The target is a YdbS-like PH domain-containing protein from Bacteroidota, and the sequence used may be a single domain of it.

Target sequence: MKKYTASRLSEGNRIFPCEILMDDLAVTLKLPGFLNGKETTIPMNRISSVDIETPLVGYSTIIIETTGEGAIIAHGFTKAEVSEMKTTLLSKILKS

The binder is a nanobody, starting from this sequence: QVQLQESGGGLVQAGGSLRLSCAASGRITDNNAVGWYRQAPGKERELVATIYSDDLIRYADSVRGRFTIARDNAKNTVYLQMNSLNPEDTAVYYCNALIRRRGTNIYDSYWGQGTQVTVSS

Structure prediction before any mutation:
């Protein structure tokens, strides 16, 4: 299980930063909330692509597309974090 | 809404066998995955076995050849047959169901409460 927490300094993450969790079965985006958070889960066998956006200045984004409707788009990570996430996801997808 | 209930845990001597059940209330749809996880004291939770709705099955290396996952769709239940148990298999075992949300490839995740398995030497 790997866990990544977005920076509180990034847009939309000030109070409750989003989290990305990964295991061999699935990737999950957790959007914590005051009373109820939201989770978005995509099994490894439903991921069609993994992309990252790494601007010269500021936080990076990971983009996880499905084979149908639905995606995980999560902002607020370092370049190193999104690069590691992409590498890990691609490895788990190949093993799925 | 889906609720999961594990059963079949208990105390067993090394070399023994146990069969865990994960019964679901409500329908598990055709686009799903059910996994058995375990968590030993002081360790991270780990995936042990997975069965997909198309009957593809995956095992962790530590249990391959000893554990068997199976599904009974009529009973809405997934089983984990655990053979040749050793003390290192001692853990709380959890089932997890990923169930496809209608109209998307986004899945909802449901967890059971867990069942204790204790293997004595």
């Amino acid at each position: 299980m790997k866990k990544y927490t977005a920076s509180r300094l990034s847009e939309g993450n000030r109070i409750f930063p989003c989290e990305i969790l990964m295991d061999d079965l699935a990737v999950t985006l957790k959007l914590p909330g005051f009373l109820n958070g939201k989770e978005t889960t995509i099994p490894m066998n439903r991921i069609s692509s993994v992309d990252i956006e790494t601007p010269l200045v500021g936080y990076s984004t990971i983009i996880i597309e499905t084979t149908g409707e639905g995606a995980i788009i999560a902002h607020g990570f370092t370049k190193a974090e999104v690069s590691e996430m992409k590498t890990t996801l691609l490895s788990k997808i190949l093993k799925s | 809404q889906v609720q999961l209930q594990e059963s079949g845990g208990g105390l067993v001597q090394a070399g023994g066998s146990l069969r865990l059940s994960c019964a679901a209330s409500g329908r598990i749809t055709d686009n799903n995955a059910v996994g058995w996880y375990r968590q030993a004291p002081g360790k991270e939770r780990e995936l042990v076995a997975t069965i997909y709705s198309d009957d593809l099955i995956r095992y962790a290396d530590s249990v391959r050849g000893r554990f068997t996952i199976a599904r009974d769709n009529a009973k809405n239940t997934v089983y984990l047959q655990m053979n040749s148990l050793n003390p290192e298999d001692t853990a709380v075992y959890y089932c997890n169901a990923l169930i496809r949300r209608r109209g998307t490839n986004i899945y909802d995740s449901y967890w059971g409460q867990g069942t204790q398995v204790t293997v004595s030497s």

The site centres on a target strand running from Glu39 to Pro43. Around it lie a patch at Asp23 to Leu25, the helical residues Asn45 and Arg46, and a stretch from Thr66 to Ala71 that is mostly loop. At the start, the nanobody's CDR3 pairs its backbone with target Thr41 and Glu69, while framework and CDR2 residues cover the patch around Leu25. Numbering is sequential along each chain and follows no antibody scheme. All structures and effects here come from computational prediction, with nothing measured in a lab. Each round is compared with the parent, meaning the best design so far.

Round 1 changes asparagine 31 to aspartate in CDR1, and the ranking is essentially unchanged. Asn31 only grazes target Arg46, whereas Asp31 forms a salt bridge with it. Binder Tyr107 meanwhile loses its packing against target Thr41, which may offset the new charge pair. The parent stays.

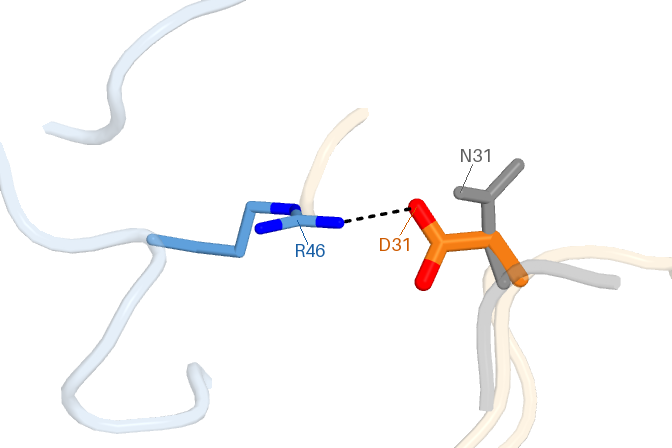
Asparagine 31 to aspartate beside target Arg46, with the old side chain in gray, the new one in orange and the target in blue. These views use one predicted model apiece and draw its polar contacts as dashes; the discussion ignores those that don't recur across predictions.

Round 2 takes asparagine 105 to isoleucine in CDR3, a large predicted loss. Asn105 rests against target Arg46 and Thr66, hydrogen bonds to Thr67 and pairs backbones with Glu69. With isoleucine, the nanobody cannot be placed reliably. A branched hydrocarbon probably suits this polar loop poorly, and the substitution is dropped.

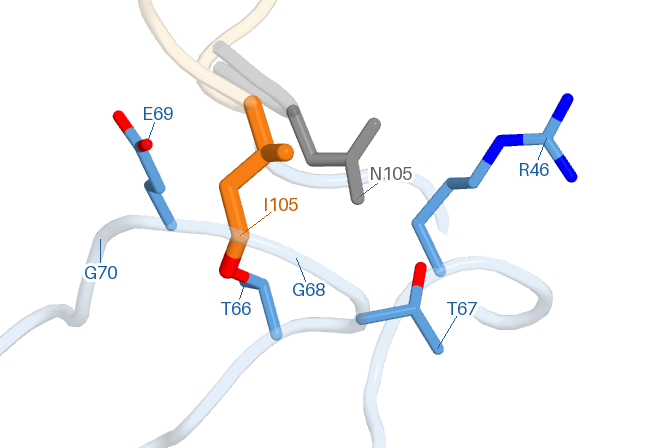
Asparagine 105 to isoleucine, with target Arg46 and Thr66 through Gly70.

In round 3, isoleucine 106 to valine in CDR3 is predicted to strengthen binding. Both side chains sit against target Thr40, Ile42 and Gly70, and binder Arg101 now gains a hydrogen bond to Thr40. Valine keeps the branched shape with one carbon fewer, which may let the loop settle more comfortably against the strand. This variant becomes the parent.

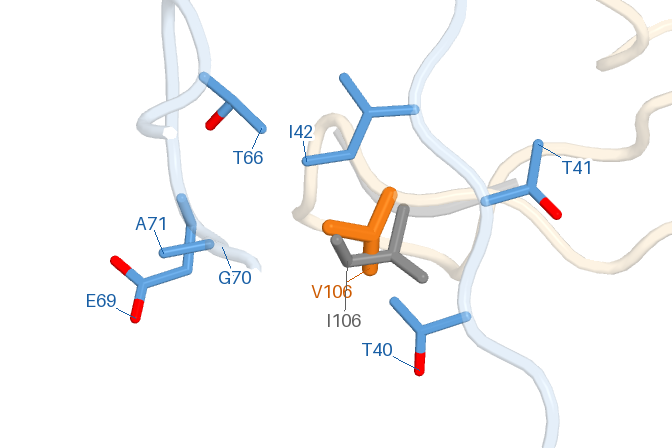
Isoleucine 106 to valine among target Thr40, Ile42, Gly70 and their neighbours.

Round 4 substitutes tyrosine 107 to threonine in CDR3, and predicted affinity decreases sharply. Tyr107 makes a backbone hydrogen bond with target Thr41, lies across Thr41, Pro43 and Arg46, and also hydrogen bonds to Arg46. The variant has no dependable binding geometry. Threonine is presumably too small to cover the surface under the ring, so tyrosine stays.

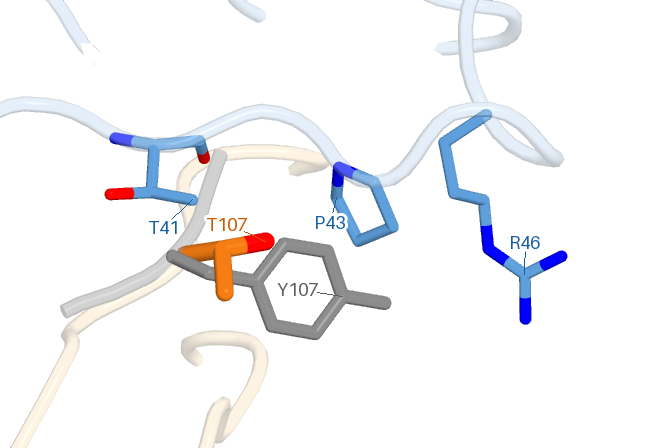
Tyrosine 107 to threonine, overlaid on the parent's pose, with target Thr41, Pro43 and Arg46.

Round 5 combines arginine 101 to serine with tyrosine 107 to arginine, both in CDR3. The pair ranks far lower and is discarded. In the parent, Arg101 hydrogen bonds to target Thr40 and the Glu39 backbone, but the variant yields no trustworthy complex. Serine may be too short to reach the strand, and Arg107 would bring a positive charge near target Arg46. Their separate effects are unknown.

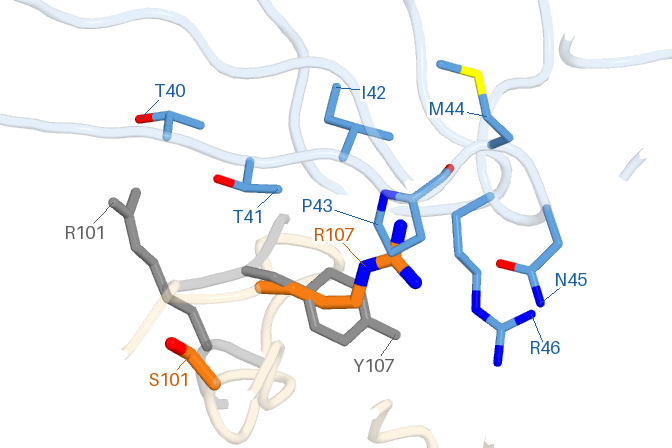
Arginine 101 to serine and tyrosine 107 to arginine, overlaid on the parent's pose, along target Thr40 through Arg46.

Round 6, tyrosine 52 to threonine in CDR2, is predicted to impair binding severely. Tyr52 leans on target Leu25, while Thr52 makes no consistent contact, and binder Leu98 also loses target Pro43. The ring seems to supply the reach needed to cover Leu25, perhaps steadying nearby packing too. Tyr52 is retained.

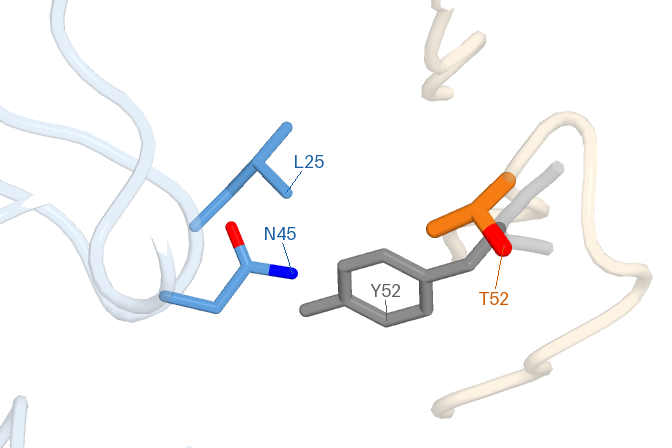
Tyrosine 52 to threonine near target Leu25 and Asn45.

Round 7 changes glycine 103 to proline in CDR3, a predicted gain. Either residue only brushes target Glu69, so the contacts do not explain the result. Proline restricts the backbone and may hold the loop in a shape suited to the site. Pro103 joins Val106 in the parent.

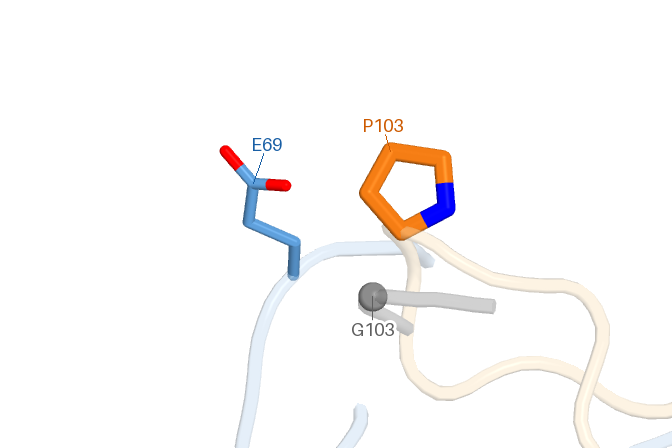
Glycine 103 to proline next to target Glu69.

In round 8, leucine 98 to glutamine in CDR3 ranks far lower. Leu98 spans target Leu25, Thr41 and Pro43, linking the leucine patch to the strand. No reliable placement emerges for the variant, plausibly because a polar amide is costly to bury against this largely nonpolar surface. The parent keeps leucine.

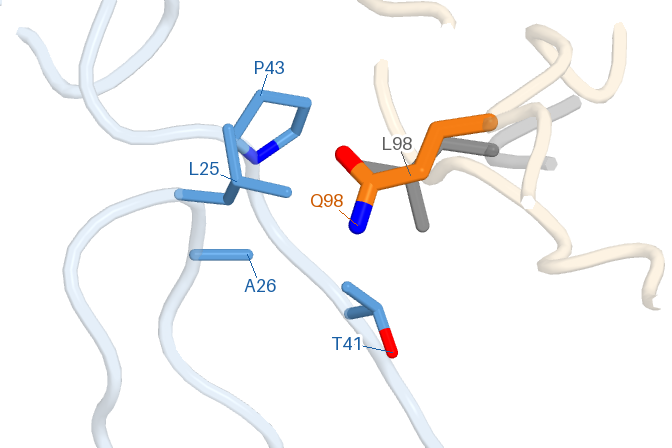
Leucine 98 to glutamine, with target Leu25, Ala26, Thr41 and Pro43.

Round 9 takes arginine 58 to tyrosine in CDR2 and is predicted to weaken binding greatly. Arg58 lightly touches Lys95 and Ser96 at the end of the target chain, whereas Tyr58 hydrogen bonds to target Asp24. Elsewhere, binder Asn32 loses its hydrogen bond to target Asn45, and binder Leu98 and Tyr107 lose their packing on Pro43 and Arg46 respectively. Accommodating the ring may shift the nanobody at the expense of the central interface. The substitution is rejected.

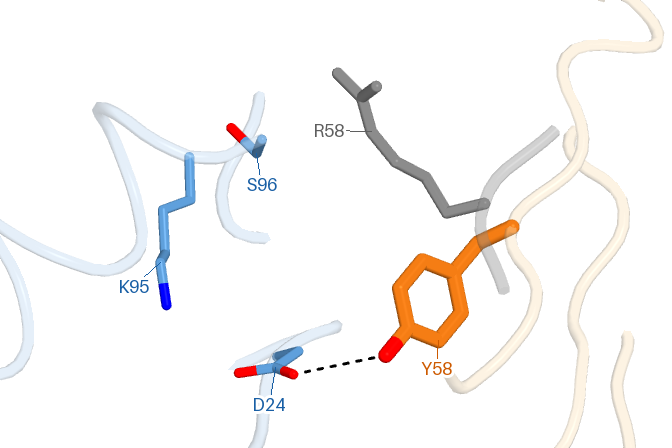
Arginine 58 to tyrosine, with target Asp24, Lys95 and Ser96.

Round 10 pairs asparagine 105 to glycine with valine 106 to isoleucine, and predicted affinity decreases. Gly105 keeps the backbone pairing with target Glu69 and adds a backbone hydrogen bond to Thr66, but gives up Thr67 and Gly68. Ile106 extends its packing to target Ala71. Binder Tyr37 gains contact with target Leu25, while Leu98 loses target Thr41 and Arg101 loses its bond to target Thr40. That bond appeared with valine in round 3, though either substitution could contribute to the decline. Neither is kept.

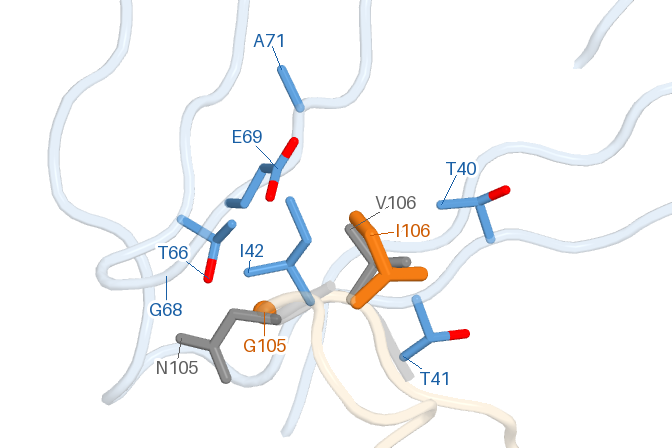
Asparagine 105 to glycine and valine 106 to isoleucine, with target residues including Thr40, Ile42, Thr66, Glu69 and Ala71.

Round 11 makes asparagine 32 to aspartate in CDR1 together with leucine 98 to valine, for a large predicted loss. The parent's Asn32 touches target Pro43 and hydrogen bonds to Asn45, and Leu98 also rests on Pro43. The variant's binding geometry is uncertain. Valine may fall short of the surface that leucine covers, and aspartate may bury a charge, but the pair cannot separate these ideas. The parent is unchanged.

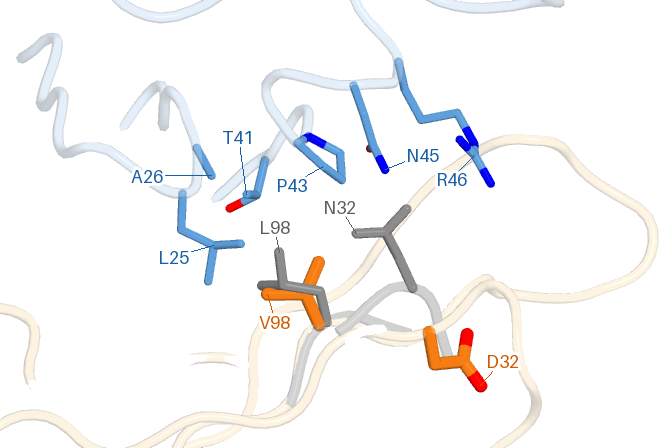
Asparagine 32 to aspartate and leucine 98 to valine, overlaid on the parent's pose, near target Leu25, Thr41, Pro43 and Asn45.

In round 12, proline 103 to alanine is predicted to impair binding strongly. Alanine skims target Glu69 just as proline does, yet binder Asn32 loses target Pro43 and Asn45, and Leu98 also comes away from Pro43. These distant changes support the inference that proline shapes the loop in a way that neither glycine nor alanine can. Proline stays.

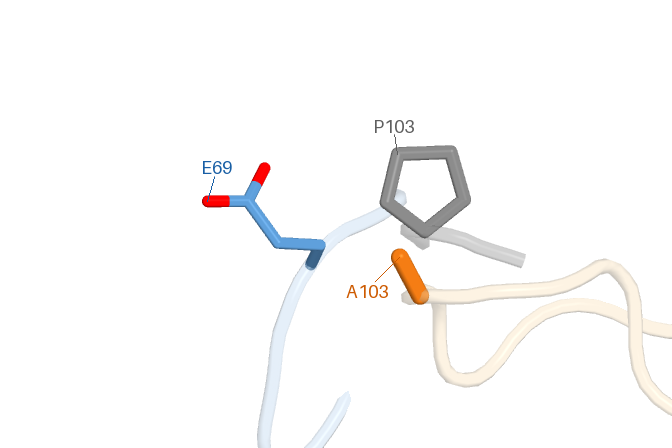
Proline 103 to alanine next to target Glu69.

Round 13 combines alanine 33 to isoleucine in CDR1 with asparagine 105 to aspartate, and predicted affinity increases. Ala33 scarcely reaches target Leu25, while Ile33 fits against both Leu25 and Pro43. Asp105 preserves the bonds to target Thr67 and Glu69 and the contact with Gly68, adding packing on Thr66 and a hydrogen bond to the Gly68 backbone. In exchange, binder Asn32 loses target Pro43 and Asn45, and Tyr107 no longer lies against target Arg46. Fuller nonpolar coverage and a better hydrogen bond acceptor could each help, but neither is tested alone. Both substitutions enter the parent.

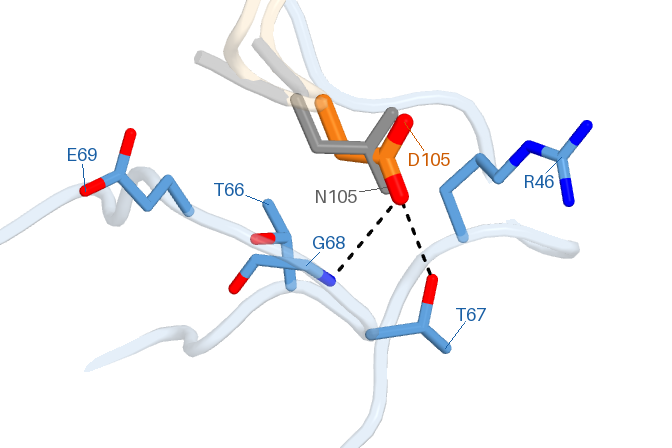
Asparagine 105 to aspartate, with target Arg46 and Thr66 through Glu69.

Round 14, threonine 29 to aspartate in CDR1 plus aspartate 105 to glycine, ranks lower. Position 29 has no stable target contact in either form. Gly105 bonds through its backbone to target Thr66 and Glu69 but loses Thr67 and Gly68, while binder Tyr107 gains a hydrogen bond to target Arg46. The missing side chain at 105 is the likelier cause, in line with round 10, although an effect of Asp29 cannot be excluded. Both are dropped.

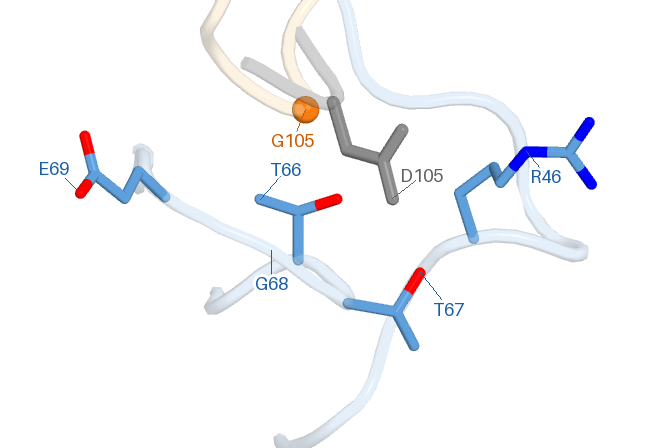
Aspartate 105 to glycine, with target Arg46 and Thr66 through Glu69.

Round 15 joins leucine 98 to glutamine with aspartate 105 to tryptophan and is predicted to weaken binding drastically. The parent's Leu98 covers target Leu25, Thr41 and Pro43, and Asp105 engages Thr66 through Glu69, but the variant gives no credible complex to compare. Gln98 was already very damaging alone in round 8, so this says little about tryptophan itself. The parent stands.

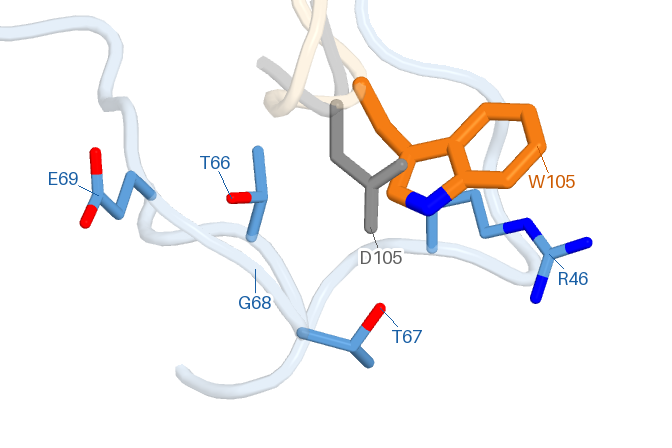
Aspartate 105 to tryptophan, with target Arg46 and Thr66 through Glu69.

Round 16 changes tyrosine 107 to asparagine, a large predicted loss. In this parent, Tyr107 pairs backbones with target Thr41 and lies over Thr41 and Pro43. With asparagine, the nanobody's position is again unresolved, and the substitution is discarded. Asparagine and threonine can both make backbone hydrogen bonds, so the ring's packing is probably what they lack.

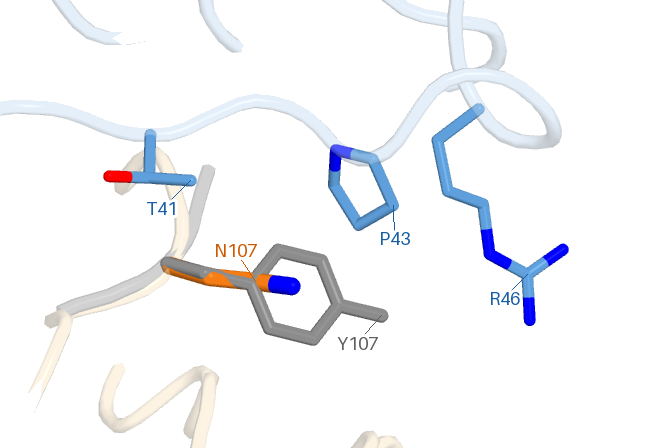
Tyrosine 107 to asparagine, overlaid on the parent's pose, with target Thr41, Pro43 and Arg46.

The best design overall comes from round 13 and carries alanine 33 to isoleucine, glycine 103 to proline, asparagine 105 to aspartate and isoleucine 106 to valine. It ranks far higher than the start, and its interface is predicted with confidence.

Final sequence: QVQLQESGGGLVQAGGSLRLSCAASGRITDNNIVGWYRQAPGKERELVATIYSDDLIRYADSVRGRFTIARDNAKNTVYLQMNSLNPEDTAVYYCNALIRRRPTDVYDSYWGQGTQVTVSS

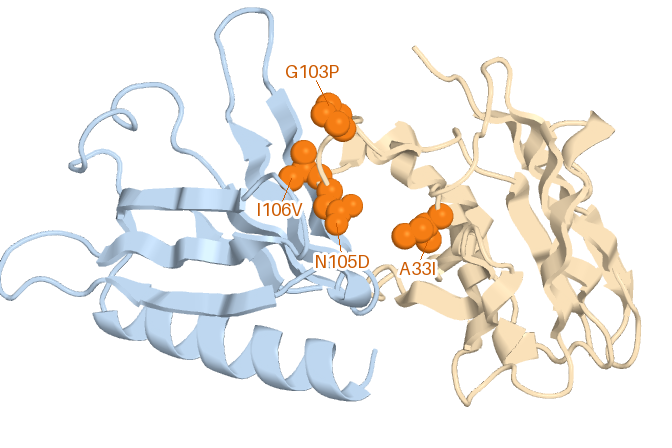
The whole final complex, with the target in pale blue, the binder in pale orange and the side chains that differ from the start as orange spheres.

For this target, the predictions favor a CDR3 that pairs its backbone with target Thr41 and Glu69. Within that loop they favor tyrosine at 107 over the strand, the compact valine at 106, and proline at 103, probably for its shape. Position 105 does best with a short polar side chain, aspartate or asparagine, that can hydrogen bond to target Thr67. Binder Arg101 adds bonds to target Glu39 and Thr40, though its own worth is not isolated.

The predictions also favor nonpolar cover over target Leu25 and Pro43, supplied by binder Leu98, Tyr52 and Ile33, the last tested only alongside Asp105. Framework Tyr37 and Leu47 contact target Asp23 through Leu25 but are never varied. The changes to avoid are removing the rings at 52 or 107, putting glutamine at 98, isoleucine or probably glycine at 105, alanine at 103, or tyrosine at 58. A new polar bond at the rim, as at binder positions 31 and 58, brings no predicted gain here when central packing is lost with it.